How does a small protein grip a surface crowded with positive charge? This site on a winged helix family transcriptional regulator from an unclassified Mesorhizobium mixes flexible lysines and arginines with polar groups and a little exposed hydrophobic surface. A binder has to compensate for the water it strips from them.

The target sequence is: MMDERDLIARLRADNATLREQVRQLEETLAPSSTAVPDDWGLTTKERRVYACLASRREATRAAIRQALHSDWHSDPPTENAVHVYISKLRKKLTPFGIAIVTVWAEGYRLHERRRTNPEQLPG

The starting minibinder, 69 residues long, is: SPDFERMSKAEILRFFADQLAEYHGDVTREDTREDIAATVADIAPEIAPMSPEGVVRYARGFVRHLNDN

Structure prediction before any mutation:
């Protein structure tokens, strides 16, 4: 028969291992927040839209609308919200050399204008 | 707030362009003008089929979102 202290120690170690495995799975499955420098002056909704754009090669309008509406219990944003928040981000990102390019009828993509981003410029 | 109920769709689009220009500020930059024009170009086909009441709700939402902190 295993001593009660030994059994408790094993269960605590197993619990810690399982909690770490759950945390790792949650990070893999949960949408990740992209870190945004504080000096960009983005509001909470603007940060969510930027994270949506930064985590993808191309963000659909539906994905951006979802990012603006993170609380299922509030009213969903209208279609004009996407256009307005893209415009707000364009203004705030331009000083840092970041543009947002409209992708015909599908959505938006980030574009860096620095010399280290030649893949997004044909020729 | 403007009296959207008395405005045509064309007048409302012009109001959106003016509000975006005021928000962006530096309209002497070509990239700023292009961004404003792109936003208006995306909005125009959305409001074109709307009822008068729908356009008014859309315009009020535009102002609200533009002023949202």

All structures and outcomes here come from computation, not from experiment.

At the start, the binder's first helix meets target Ser87, Lys88 and Lys91. Its second faces target His83 and several arginines, and its third lies across target Asn80 and Val84. Each new design is made from the working design, the best so far, and compared with it. Mutations carry forward only where stated.

What happens with histidine in place of Phe62, in the binder's third helix?

Result: The design ranks far lower, and no reliable complex is modelled. Phe62 rests against target Val84, a hydrophobic contact that a smaller, more polar ring probably serves poorly.

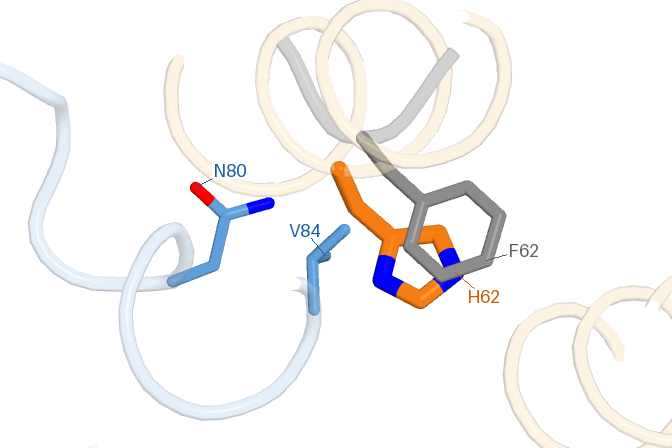
Histidine (orange) in place of Phe62 (gray), with target Asn80 and Val84 (blue). Dashes in these pictures mark polar contacts in a single prediction; some don't hold up in repeat predictions, and the text doesn't count them.

What about isoleucine in place of Thr39, arginine in place of Tyr58 and proline in place of Asp68?

Result: This design is predicted to bind much worse, and its placement is uncertain. Thr39 only grazes the target, but Tyr58 lies against target Asn80, and Asp68 bonds to target Lys45, Tyr85 and Lys88. Proline removes a favorable charge and may distort the helix, though no single mutation can be blamed.

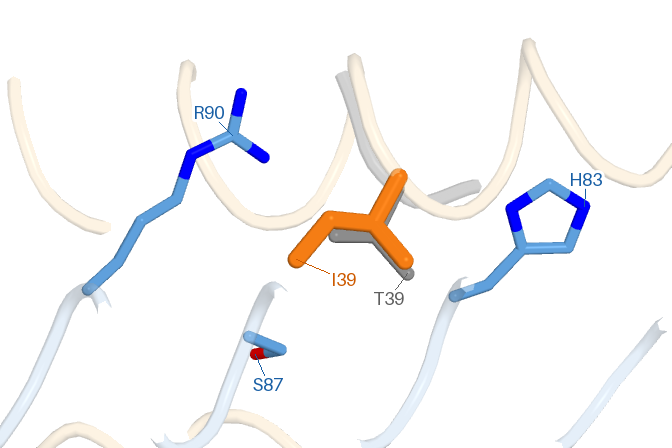
Isoleucine in place of Thr39, overlaid on the earlier pose, with target His83, Ser87 and Arg90.

How does leucine in place of Tyr58 fare alone?

Result: It comes out far behind in the prediction, without a dependable binding geometry. Tyr58, in the third helix, meets target Asn80 through packing and a backbone hydrogen bond. Leucine keeps the same backbone, so the loss probably reflects the missing ring or its hydroxyl.

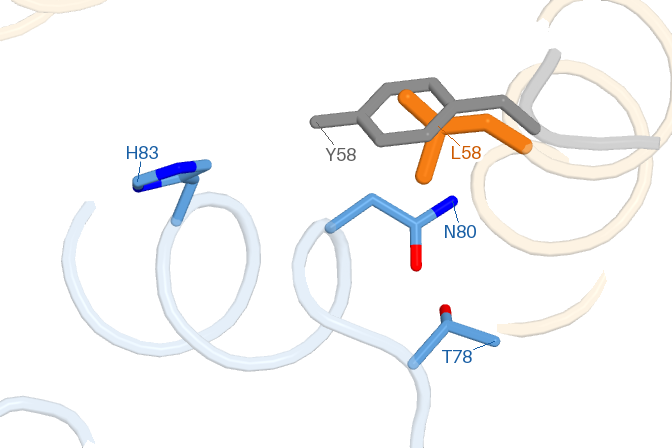
Leucine in place of Tyr58, overlaid on the earlier pose, with target Thr78, Asn80 and His83.

What does histidine in place of Asp42 do in the second helix?

Result: It is expected to reduce affinity greatly. Asp42 forms a salt bridge with target Arg61 and a hydrogen bond with target Tyr108. Bulkier and lacking negative charge, histidine seems a poor substitute, although its own contacts cannot be assigned reliably.

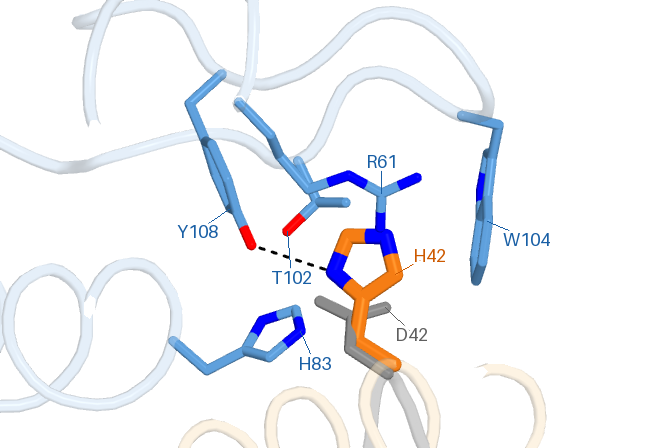
Histidine in place of Asp42, with target Arg61, Thr102 and Tyr108.

What follows from leucine in place of Arg29, in a binder loop?

Result: The design ranks higher and becomes the working design. Arg29 only brushes target Thr94, and leucine has no lasting partner, so direct contacts do not explain the gain. Shedding a positive charge near a basic surface may help.

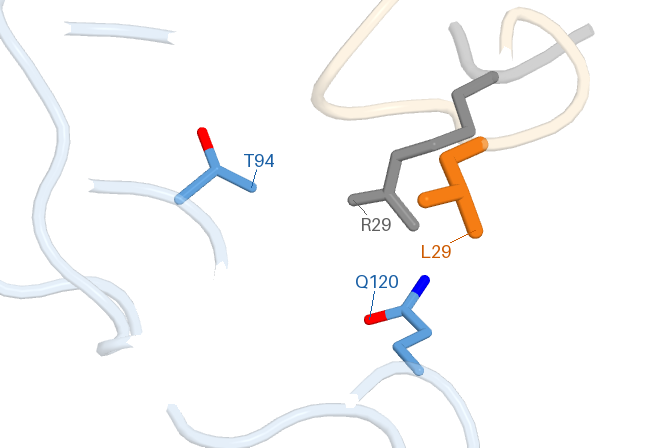
Leucine in place of Arg29, with target Thr94 and Gln120.

What about asparagine in place of Asp31, alanine in place of Phe62 and phenylalanine in place of Leu66?

Result: Together they rank far worse, leaving the binder's position unresolved. Asp31 pairs with target Arg113, while Phe62 and Leu66 cover target Val84. Losing the charge or reshaping the hydrophobic patch could each be responsible.

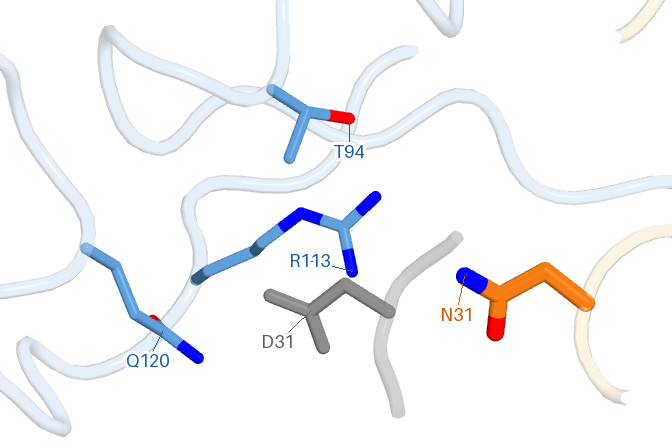
Asparagine in place of Asp31, overlaid on the earlier pose, with target Thr94 and Arg113.

How does the third helix respond to leucine in place of Tyr58, glutamate in place of Leu66 and isoleucine in place of Asn67?

Result: The design is predicted to bind far worse and yields no trustworthy complex. Leucine at 58 is already costly alone in the starting design. Glutamate may add a penalty by putting charge where Leu66 meets target Val84, whereas Asn67 only skims target Lys88.

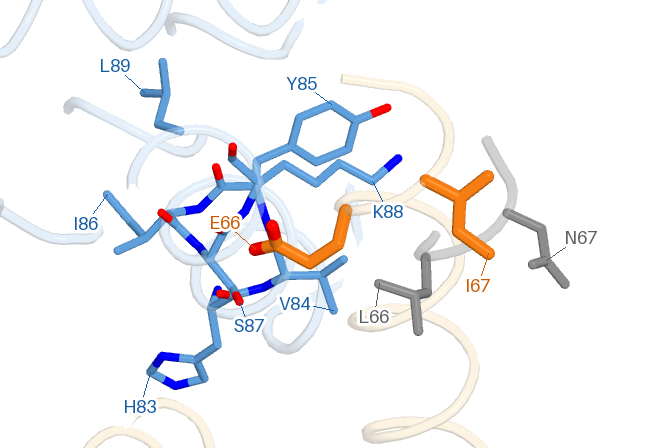
Glutamate in place of Leu66 and isoleucine in place of Asn67, overlaid on the earlier pose, with target Val84 and Lys88.

What happens with isoleucine in place of Ala38, in the second helix?

Result: The design ranks lower. Alanine's faint contact with target Arg90 gives way to a faint one with target Thr102. Binder Asp35 trades its bonds to target Thr94 and Arg113 for a salt bridge with Arg90, and binder Asp31 stops resting against Arg113. The added bulk seems to disturb this polar network.

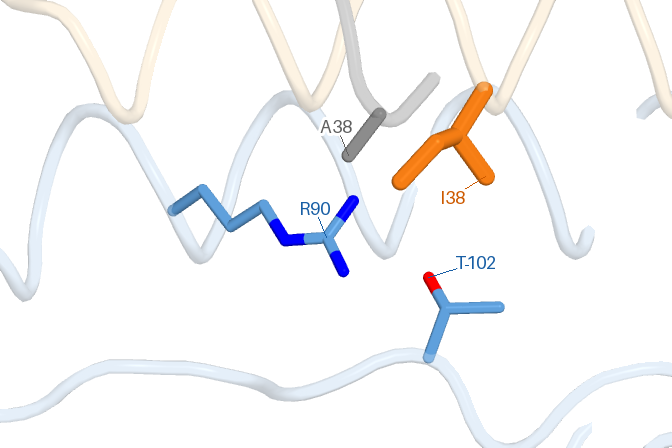
Isoleucine in place of Ala38, with target Arg90 and Thr102.

What comes of glutamine in place of His24, tyrosine in place of Ala38 and glutamine in place of Tyr58?

Result: They come out far behind in the prediction, with no clear docking arrangement. His24 hydrogen bonds to target Ser87 and leans on Arg90 and Lys91, while Tyr58 covers target Asn80. Removing these rings may matter, as may enlarging position 38, but the effects cannot be separated.

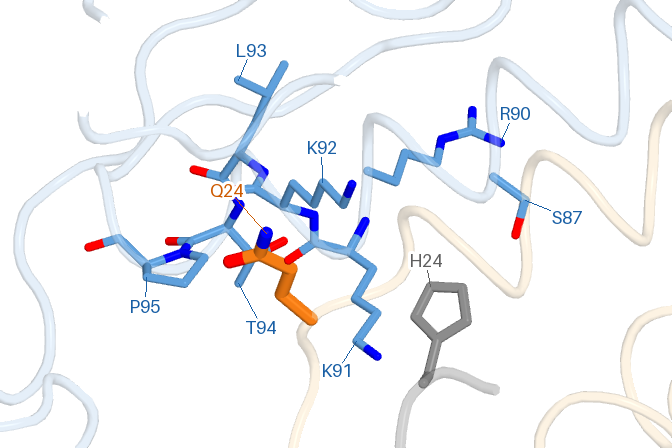
Glutamine in place of His24, overlaid on the earlier pose, with target Ser87, Arg90 and Lys91.

And tryptophan in place of Ala38?

Result: This mutation is expected to reduce affinity. Alanine scarcely reaches target Arg90, and tryptophan finds no consistent partner. Binder Asp42 gains contact with target His83, but binder Asp31 and Asp35 rearrange as they do with isoleucine, again suggesting that bulk here unsettles the neighbors.

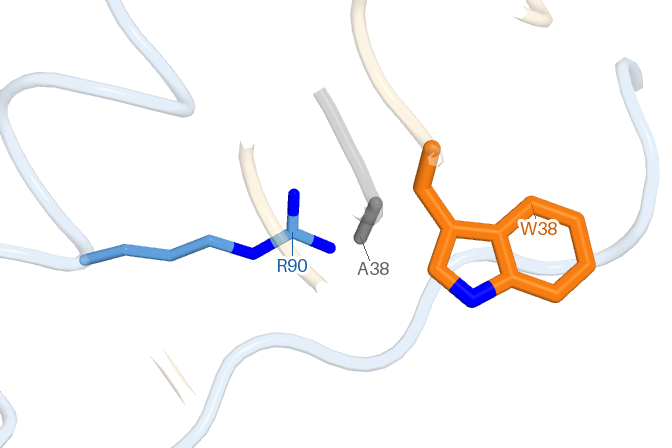
Tryptophan in place of Ala38, with target Arg90.

What about aspartate in place of Tyr23, histidine in place of Gly61 and tyrosine in place of His65?

Result: The design ranks much lower and cannot be placed with confidence. Tyr23 lies along target Lys88 and Lys91. Gly61 sits near target Asn80, and His65 fits against target Asn80, Ala81 and Val84 while hydrogen bonding to Thr78. Larger residues might crowd that region, but no mutation is isolated.

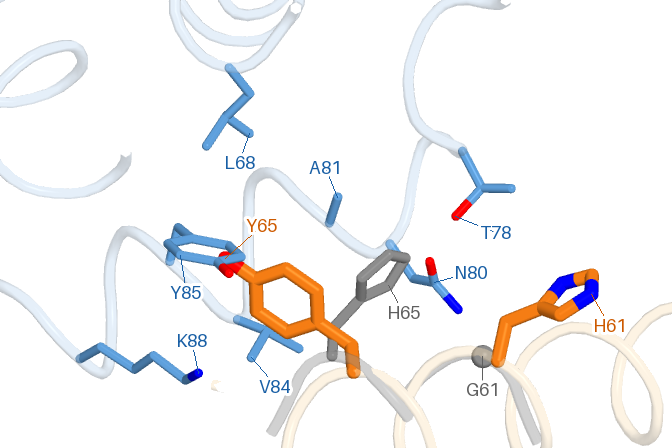
Tyrosine in place of His65 and histidine in place of Gly61, overlaid on the earlier pose, with target Thr78, Asn80, Ala81 and Val84.

How does histidine in place of Phe62 fare now that the binder carries Leu29?

Result: Again it ranks far worse, with an uncertain complex. In both backgrounds, target Val84 appears to favor the nonpolar ring.

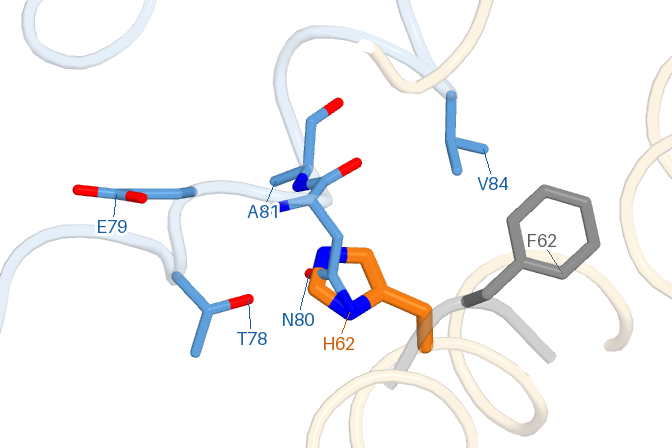
Histidine in place of Phe62, overlaid on the earlier pose, with target Asn80, Ala81 and Val84.

What follows from tyrosine in place of His24, alanine in place of Asp31 and tyrosine in place of binder Glu46?

Result: The combination is predicted to bind much worse. Tyr24 hydrogen bonds to the backbone of target Ser87 and keeps Lys91, but loses histidine's contact with Arg90. Ala31 gives up the salt bridge to target Arg113. Tyr46 lies against target Glu79 and His83, and His83 now hydrogen bonds with binder Tyr58 instead of Glu46. The losses apparently outweigh any gains.

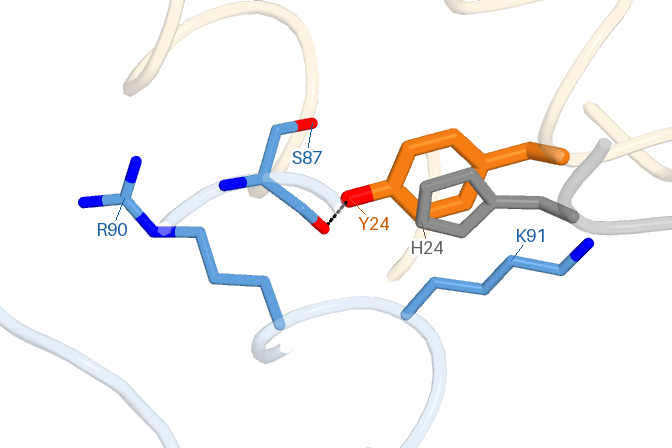
Tyrosine in place of His24, with target Ser87, Arg90 and Lys91.

What does leucine in place of Glu46 do in the binder's second helix?

Result: It comes out behind in the prediction. Glutamate sits near the like charge of target Glu79, but touches and hydrogen bonds to target His83. Leucine hardly reaches either. Binder Tyr58 gains a hydrogen bond to His83, yet binder Thr39 and Asp42 lose their packing against target Ser87 and Thr102, respectively.

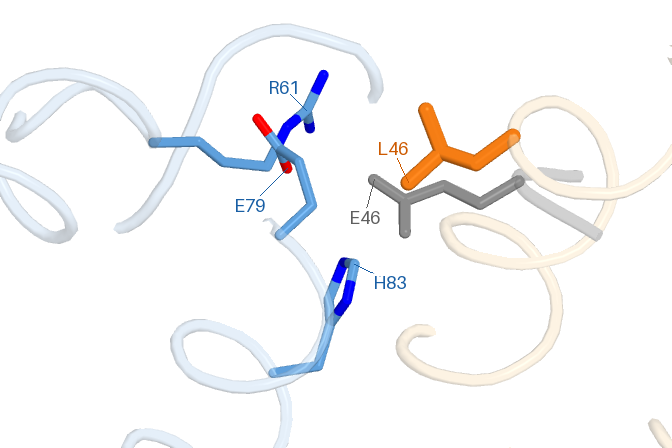
Leucine in place of binder Glu46, with target Glu79 and His83.

What happens with serine in place of Asp42?

Result: The design ranks far lower, with no convincing bound arrangement. In the working design, Asp42 nestles against target Thr102 and Tyr108 and hydrogen bonds to both. Serine is shorter and neutral. Taken with the histidine result, this suggests that the carboxylate matters.

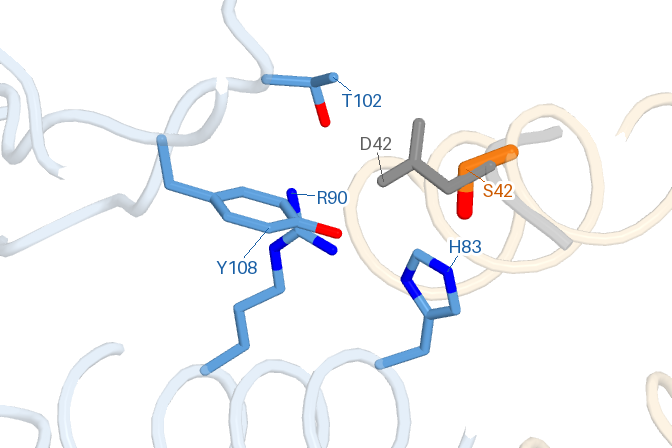
Serine in place of Asp42, overlaid on the earlier pose, with target Arg90, Thr102 and Tyr108.

How about glutamine in place of binder Glu46?

Result: It is expected to reduce affinity sharply, and the modelled complex is unreliable. Glutamine should relieve repulsion from target Glu79 and could still hydrogen bond to target His83, so the contacts leave this outcome unexplained.

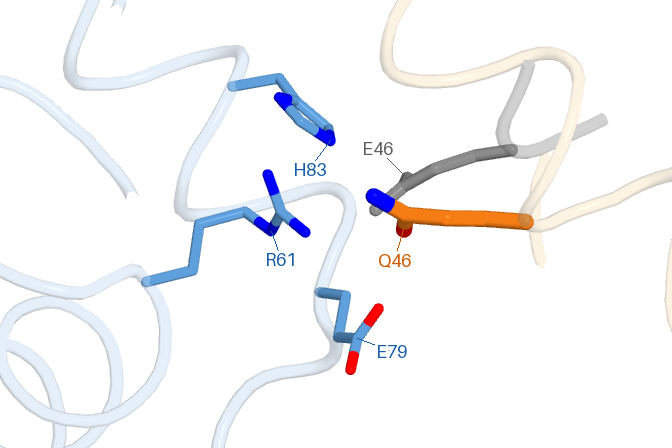
Glutamine in place of binder Glu46, with target Glu79 and His83.

And tyrosine in place of binder Glu46, alone?

Result: It comes out far ahead in the prediction and joins the working design. The ring lies against target Glu79 and His83 without glutamate's repulsion, and binder Tyr58 now both touches and hydrogen bonds to His83. Leucine and glutamine also remove the charge, so aromatic packing is the likelier explanation. The earlier combination containing Tyr46 probably suffers from Tyr24, Ala31 or both.

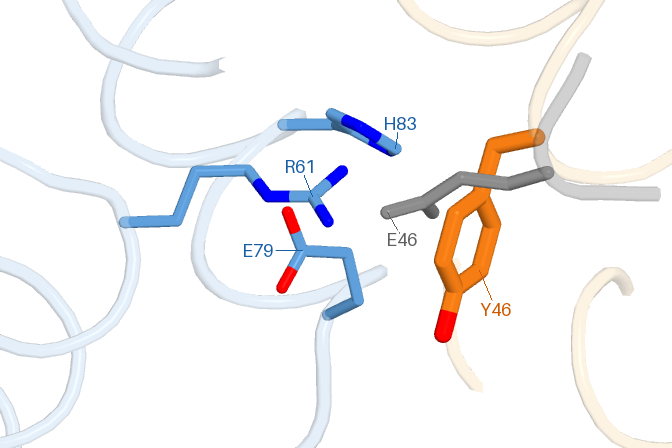
Tyrosine in place of binder Glu46, with target Glu79 and His83.

What does asparagine in place of Ile43 do, one helical turn away?

Result: The design ranks much worse. Isoleucine presses against target His83, which polar asparagine only grazes. The binder shifts, losing the packing of its Tyr58 on His83, its Glu34 salt bridge to target Arg113 and its His65 hydrogen bond to target Asn80. Ile43 seems to help seat the wider interface.

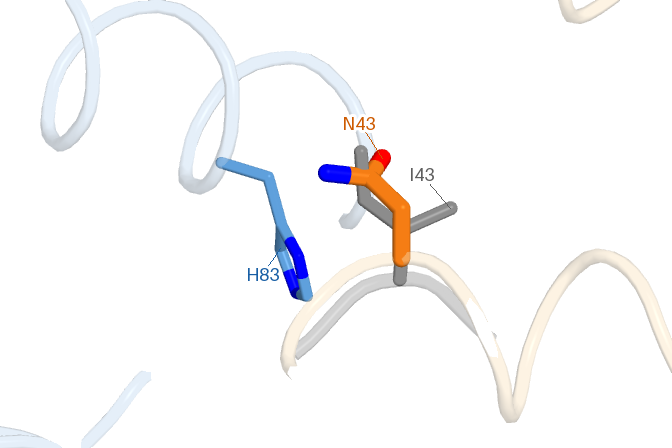
Asparagine in place of Ile43, with target His83.

What comes of isoleucine in place of Leu20, aspartate in place of Tyr23 and phenylalanine in place of Leu66?

Result: The design is predicted to bind better, and all three mutations are kept. Asp23 replaces tyrosine's packing on target Lys88 and Lys91 with salt bridges. Phe66 retains target Val84 and adds packing against Lys88, while position 20 still only brushes target Ser87. Binder His24 moves its hydrogen bond to the Ser87 backbone, and binder His65 loses those to target Asn80 and Lys88. Charge pairing and fuller packing plausibly help, but neither is isolated, and both Asp23 and Phe66 also occur in earlier losing combinations.

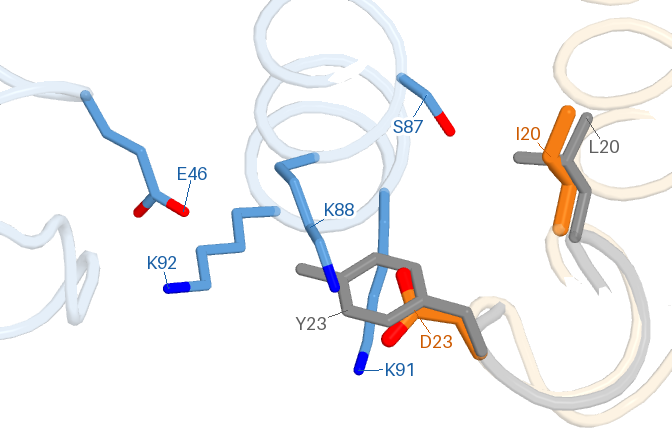
Aspartate in place of Tyr23 and isoleucine in place of Leu20, with target Ser87, Lys88 and Lys91.

This last design, carrying Ile20, Asp23, Leu29, Tyr46 and Phe66, is the best overall. It ranks far higher than the start, and its interface is predicted with confidence.

Its sequence is: SPDFERMSKAEILRFFADQIAEDHGDVTLEDTREDIAATVADIAPYIAPMSPEGVVRYARGFVRHFNDN

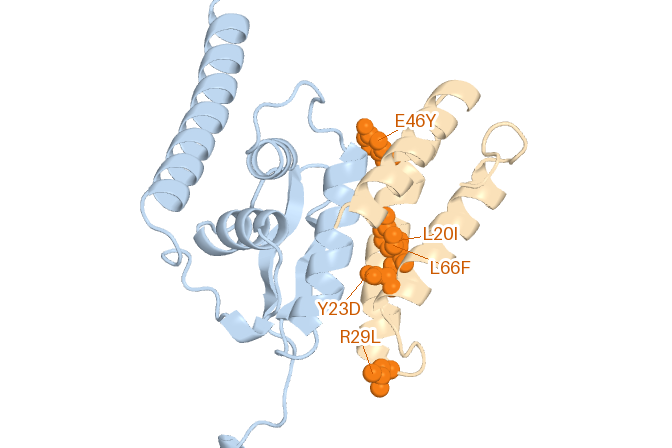
The final complex, with the target pale blue, the binder pale orange and the mutated side chains as orange spheres.

What does this target want from a binder?

The predictions favor a hydrophobic and aromatic center: binder Ile43, Tyr46 and Tyr58 around target His83, and binder Phe62, His65 and Phe66 over target Val84. Around it they favor carboxylates facing basic residues. In the final model, binder Asp42 pairs with target Arg90 and hydrogen bonds to Thr102 and Tyr108, binder Asp31 and Asp35 pair with target Arg113, and binder Asp23 pairs with target Lys88 and Lys91. Support is firmest at binder positions 42, 43, 46, 58 and 62, each mutated alone. At the edge, leucine is preferred to arginine at 29.

The predictions disfavor bulk at 38, histidine or serine at 42, asparagine at 43, leucine or glutamine at 46, leucine at 58 and histidine at 62. Removing an awkward charge does not appear to be enough at the center of this site, where the favored replacement also fits closely against the target.